# Fitting a minibinder to a basic, aromatic surface

A surface that mixes positive charges with aromatic rings poses a double problem: a binder must cover the rings without burying the charges unpaired. The Imm-5-like domain-containing protein from Mycoplasmatota presented such a site, largely helical and rich in arginine, lysine and histidine.

Target sequence: MDKLTFLLPEEISLLTKDEVIHRLIRFLSMSPCCLDEGIKDALKILVNYLEENITVFHARKRAFQIHQEAREETDPYKKMIKRACGHIVSTIHVKTHALRAIDYLNKALRLKEGNLHD

Starting 94-residue minibinder: SRREIVREFIEIATLFLQAPAEDDEDAVIMRREKAEMLREGATELGLPREDVEIVIEGPEDNPELRRLFIERFEEFLEALEDEDEDEDEDEDED

Here is the predicted structure of the unmutated complex.
């Protein structure tokens, strides 16, 4: 799998929070990452936020719960994915969480490639 | 509404109090963001900022003292919820 590069640190100050959220939805929905149910659920939360079906408060609360689930996860790949999901949802509050989400997704992709080569 | 703000404040306070020991960068970030939500809610509710800061910055290395701070804060939250519920009920009656 190719490294995710659809949002770079130097770009983020030039984008609004909502523009960052739209990029997450667009590019992750087209990525094989969206086959993961946790990523699908996180993207649904972003869509519901943009459609005004949930509040910032409810999204932040869900993000906190996802991060706790990640702390309890023992599988390194699943743990990286859950950490990414928490940051995806946290983008609703602070757009820079998107950069952390991408970093975790890229770590998960490297873990998956390492296992295939063994 | 004020009732919704009080409920949201109580929910975040509960999540903050349940947070485990901070042992990685994400846990530190999440705890900091929960604390920021508590500070924002305190400002909106007109609560004494100093009382909220005691809970946020309380002694993390003394579990018994931290428990006492938590119990006092939970009693305060219950008093907030009861007060706000009484104000809203009169508006909903026919």
């Amino acid at each position: 799998m190719d490294k995710l590069t659809f949002l770079l640190p130097e770009e983020i100050s030039l984008l609004t929070k909502d523009e960052v959220i739209h990029r997450l939805i667009r590019f992750l929905s087209m990525s094989p990452c969206c086959l993961d149910e946790g990523i699908k659920d996180a993207l649904k939360i972003l869509v519901n936020y943009l459609e005004e079906n949930i509040t910032v408060f409810h999204a932040r609360k869900r993000a906190f719960q996802i991060h706790q689930e990640a702390r309890e996860e023992t599988d390194p790949y699943k743990k990286m994915i859950k950490r990414a999901c928490g940051h995806i949802v946290s983008t609703i509050h602070v757009k820079t969480h998107a950069l952390r989400a991408i970093d975790y997704l890229n770590k998960a992709l490297r873990l998956k490639e390492g296992n295939l080569h063994d | 509404s004020r009732r919704e703000i009080v409920r949201e404040f109580i929910e975040i306070a509960t999540l903050f109090l349940q947070a485990p020991a901070e042992d990685d960068e994400d846990a530190v970030i999440m705890r900091r963001e929960k604390a920021e939500m508590l500070r924002e809610g305190a400002t909106e509710l007109g609560l004494p900022r100093e009382d909220v800061e005691i809970v946020i910055e309380g002694p993390e290395d003394n579990p018994e003292l931290r428990r006492l701070f938590i119990e006092r804060f939970e009693e305060f939250l219950e008093a907030l919820e009861d007060e706000d519920e009484d104000e809203d009920e009169d508006e909903d009656e026919d």

All structures and binding effects here came from computation, not measurement. The binder's first helix lay against target F57, K61 and F64, while its second ran past target R60 and F64 toward H87 and R100. Mutations always refer to the binder, and each design was compared with the parent sequence, the best one so far.

## E25F/E33Q

The predicted outcome of E25F/E33Q was a large loss of affinity. In the second helix, binder E25 had formed a salt bridge with target R100, and binder E33 had hydrogen-bonded to target H97. Removing both charges plausibly suited this basic site poorly, but no reliable complex emerged to show how.

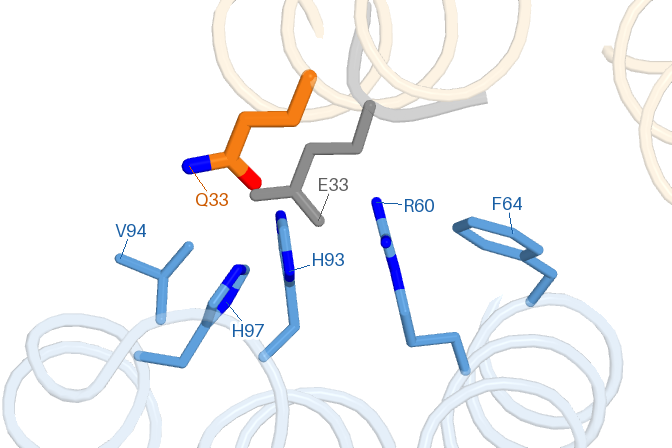
E33Q near target R60, F64, H93 and H97, with the old side chain gray, the new one orange and target residues blue. Each close-up shows one of several predicted models, with close polar atoms joined by dashes; only those that persist from model to model count as bonds in the text.

## I5M

With I5M, predicted affinity went down. This first-helix isoleucine had made no consistent target contact, and the variant could not be placed with confidence, so the contacts offered no explanation.

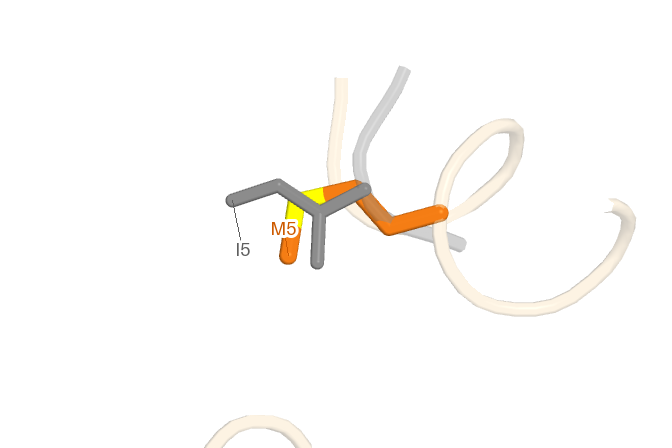
I5M, with no target residue close enough to draw.

## E8D/L15M/G58P

E8D/L15M/G58P was predicted to enhance affinity and became the parent sequence. In the first helix, the shorter D8 kept its predecessor's contact with target F57, adding a hydrogen bond to target H58 and a salt bridge to K61. Binder M15 lay against target F64 and Q65, where leucine had touched K61. The binder's loop position 58 stayed clear of the target. The new polar pairing may have helped, though no mutation was tested alone.

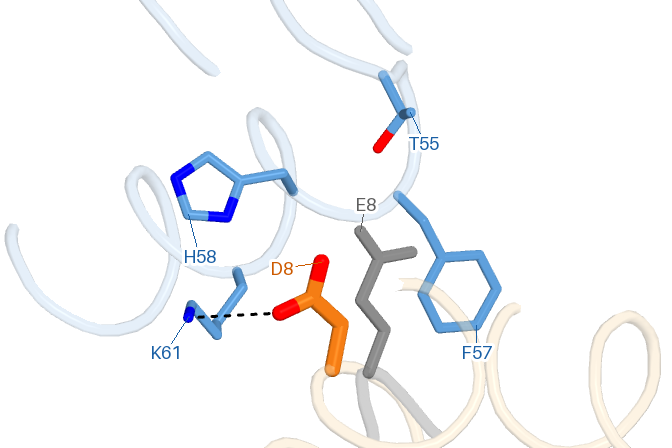
E8D beside target F57, H58 and K61.

## I29A

In the I29A variant, the modelled interaction was greatly weakened, leaving no dependable binding arrangement. Binder I29, in the second helix, had rested against target R100. Arginine has a hydrocarbon stem as well as a charged tip, and alanine was probably too small to cover it.

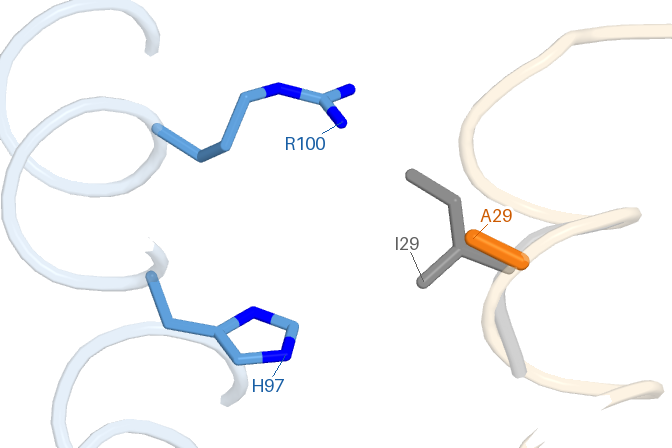
I29A near target H97 and R100.

## D8E/D26Y/M37I

The D8E/D26Y/M37I mutant was expected to bind far less avidly than the parent sequence and had no well-defined complex. It reversed E8D, replaced a second-helix aspartate that hydrogen-bonded to target H87 and Y104, and put a branched residue where methionine had fitted against target F57, R60 and F64. Any of these could have been costly.

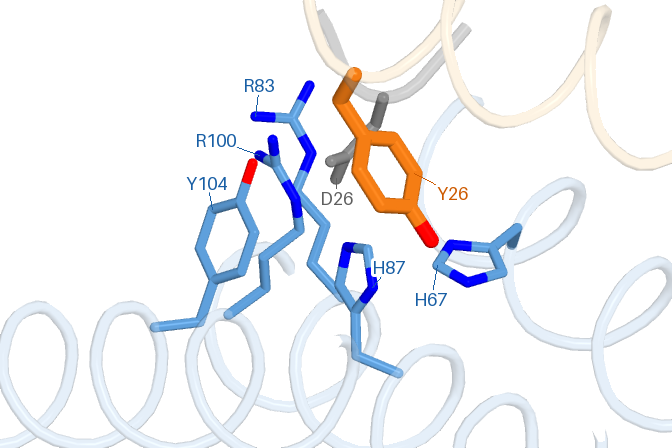
D26Y among target H67, R83, H87, R100 and Y104.

## D8M/F9L

For D8M/F9L, the prediction was a loss of affinity. Binder M8 still touched target F57, H58 and K61 but could not supply aspartate's hydrogen bond or salt bridge. Binder L9 only grazed target F57, which phenylalanine had lain against. Both polar pairing and ring packing may have mattered.

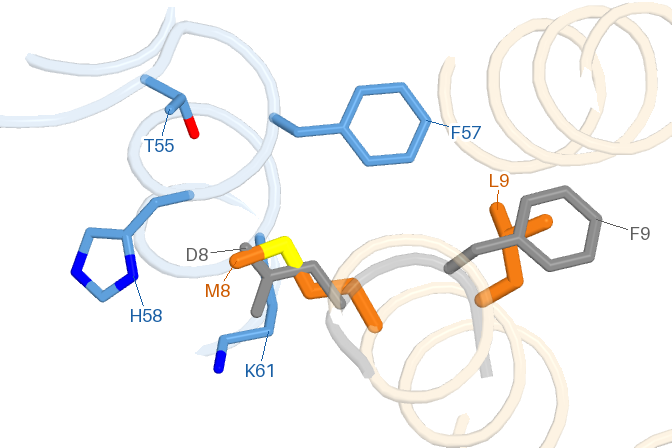
D8M/F9L beside target F57, H58 and K61.

## E22D/E33V/E36D

Computed affinity fell sharply with E22D/E33V/E36D, and the binder's position became uncertain. Binder E22, in a loop, had lacked a lasting contact, but E33 and E36 had hydrogen-bonded to target H97 and H93, respectively. Valine's side chain cannot make such a bond, and aspartate may have fallen short.

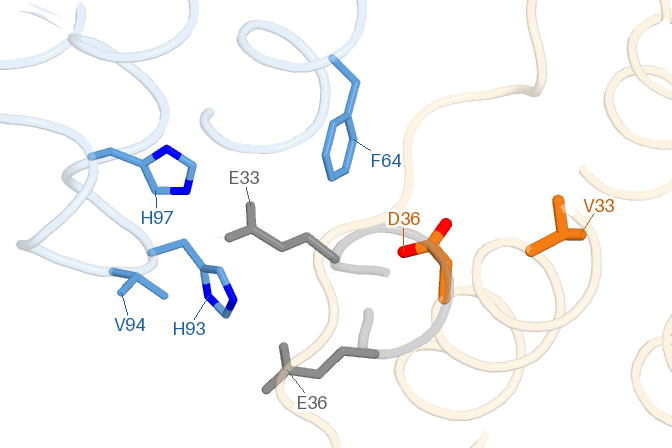
E33V/E36D near target F64, H93 and H97.

## M15L/D26E/E36R

M15L/D26E/E36R was classed as strongly affinity-reducing in the prediction, with no trustworthy complex. It undid L15M, lengthened the acid facing target H87 and Y104, and reversed the charge beside target H93. Keeping an acid at binder position 26 was not enough in this combination.

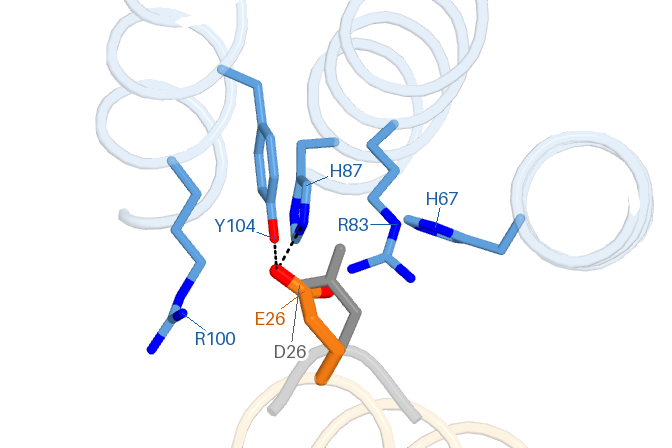
D26E near target H87, R100 and Y104.

## D24E/D26L/E36F

In the D24E/D26L/E36F variant, predicted binding was much weaker and its geometry unresolved. Binder D24, in a loop, had paired with target R83, and glutamate retained that charge. The other mutations put hydrophobic groups where acids had hydrogen-bonded to target H87, Y104 and H93, possibly leaving those partners unsatisfied.

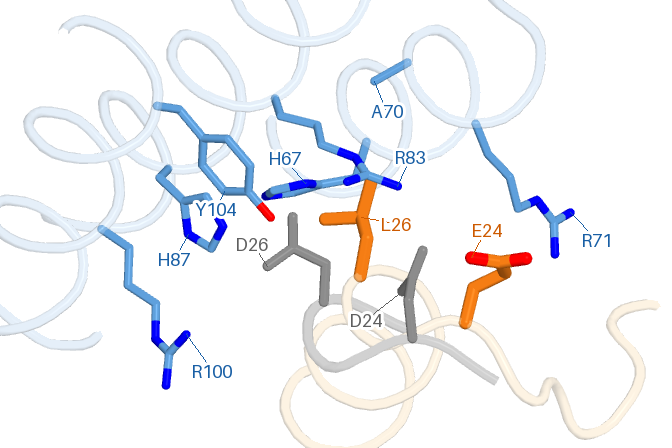
D24E/D26L near target R71, R83, H87 and Y104.

## M37Y

The M37Y mutant was expected to bind more avidly and replaced the parent sequence. Tyrosine kept methionine's packing against target F57, R60 and F64 and added a hydrogen bond to the backbone of F57. A ring with a polar tip apparently suited this spot, outweighing the packing lost between binder P20 and target R71, and between binder E33 and target H93 and H97.

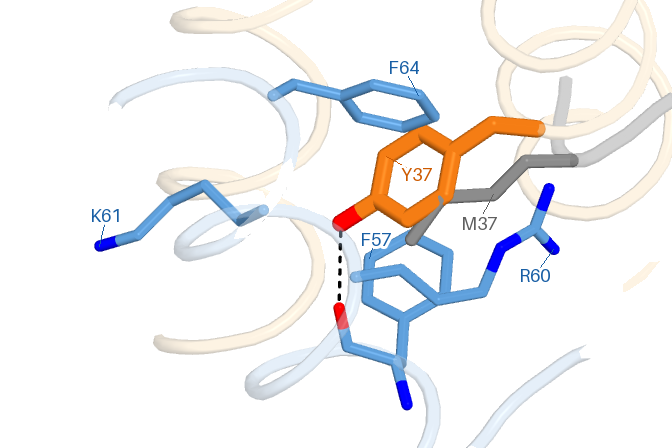
M37Y among target F57, R60, K61 and F64.

## E11Y/P20R/D26L

A large loss of affinity was predicted for E11Y/P20R/D26L, which found no convincing placement. Binder E11, in the first helix, had paired with target K61 and hydrogen-bonded to Q65. The design removed that acid and the one facing target H87, while introducing a potentially repulsive loop arginine near target R71.

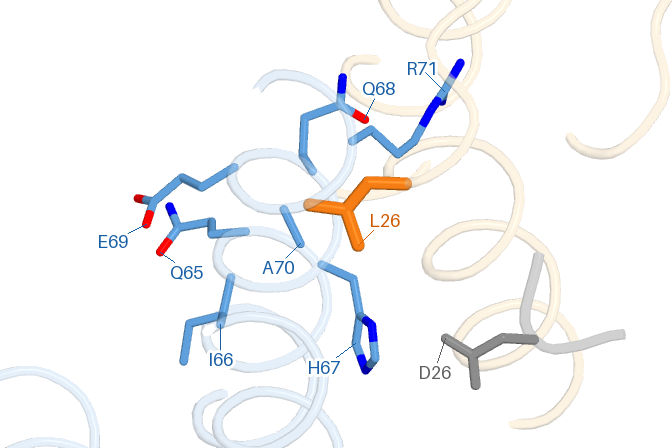
D26L, shown with target residues Q65 through R71.

## E25D/E33D

With E25D/E33D, predicted affinity dropped steeply, and no reliable complex formed. Both charges survived, but each side chain was one methylene shorter. This suggested that reach mattered for at least one connection, from binder position 25 to target R100 or from position 33 to target H97.

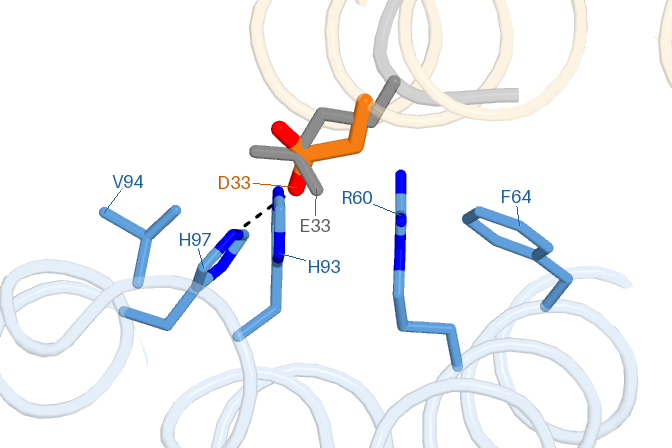
E33D near target R60, F64, H93 and H97.

## I5M/E40K

I5M/E40K was computed to be affinity-enhancing and was carried forward. Binder M5 touched target F57, as isoleucine by then also did. Binder K40, in the second helix, gave up glutamate's salt bridge to target R60, while binder E33 regained contact with target H93. These contacts did not readily explain the gain. I5M alone had fared worse in an earlier background, so context or the accompanying mutation evidently mattered.

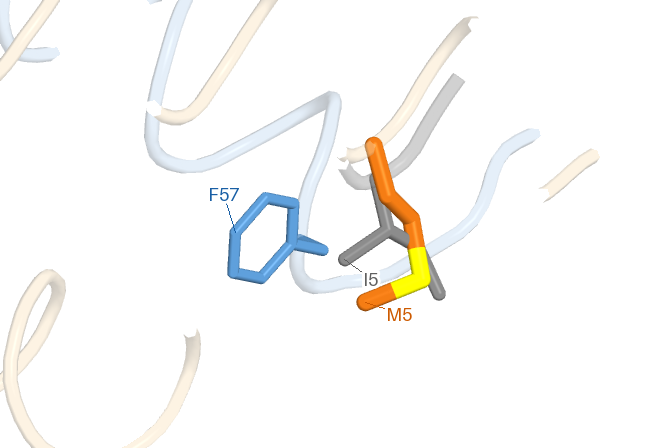
I5M beside target F57.

## I12V/A19D/F69A

In the I12V/A19D/F69A variant, the modelled interaction was strengthened, making it the parent sequence. The smaller V12, in the first helix, still fitted against target K61 and F64. Binder loop position 19 lost a backbone hydrogen bond to target R71, and position 69, in the fourth helix, made no regular target contact before or after. The source of the improvement remained unclear.

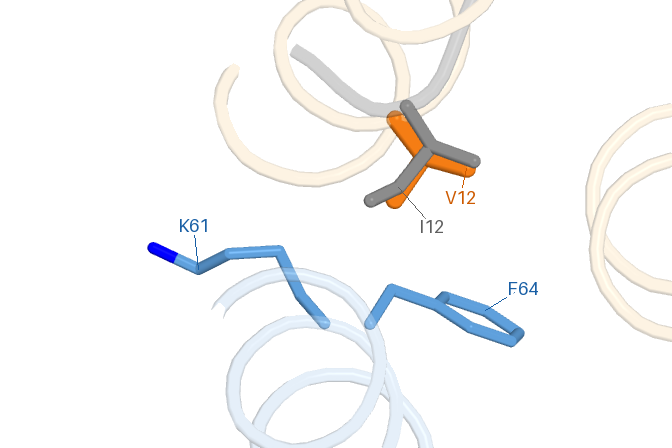
I12V beside target K61 and F64.

## E25A/E36P

The E25A/E36P mutant was expected to bind far less avidly and could not be positioned reliably. It removed the salt bridges from binder E25 to target R100 and from binder E36 to its current partner, target R60. Proline may also have distorted the second helix.

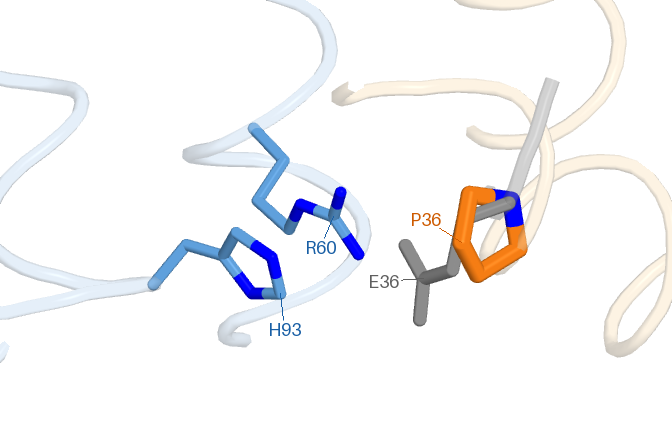
E36P near target R60 and H93.

## M5L/F9L/V12A

The predicted outcome of M5L/F9L/V12A was a loss of affinity. Both leucines touched target F57, but binder A12 lost target K61 and scarcely reached F64, which binder E33 also stopped contacting. New contacts from binder M15 to target K61 and binder D19 to target R71 did not compensate. Thinner coverage of target F64 was a plausible cause.

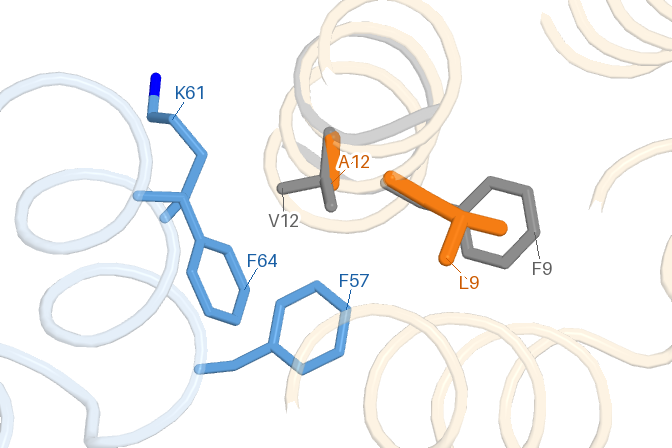
F9L/V12A near target F57, K61 and F64.

## What the predictions favor

The best design carried I5M/E8D/I12V/L15M/A19D/M37Y/E40K/G58P/F69A. It had a confidently modelled interface and was predicted to bind far better than the starting sequence.

Final sequence: SRREMVRDFIEVATMFLQDPAEDDEDAVIMRREKAEYLRKGATELGLPREDVEIVIEPPEDNPELRRLAIERFEEFLEALEDEDEDEDEDEDED

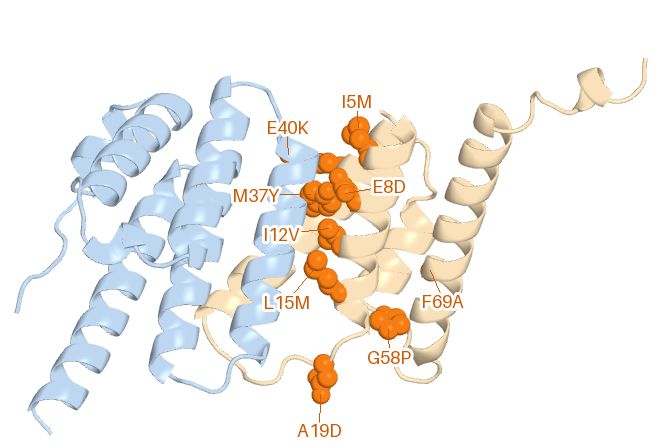
The final complex, with the target pale blue, the binder pale orange and side chains that differ from the start as orange spheres.

The predictions favored hydrophobic cover for target F57 and F64, supplied by binder M5, F9, V12, M15 and M30, with Y37 adding both a ring and a hydrogen bond. Binder position 29 favored isoleucine's bulk against target R100.

Around this packing, they favored acids of suitable length: binder D8 for target H58 and K61, E11 for K61 and Q65, D24 for R83, E25 for R100, D26 for H87 and Y104, E33 for H97, and E36 for R60. Not every salt bridge was needed, since the one from binder E40 was lost in an improved design.

Every design that altered binder E25, D26, E33 or E36 fared far worse, although always with other mutations present. The predictions therefore argued against neutralizing, reversing or resizing those acids, and against trimming the hydrophobic residues at binder positions 12 and 29 to alanine.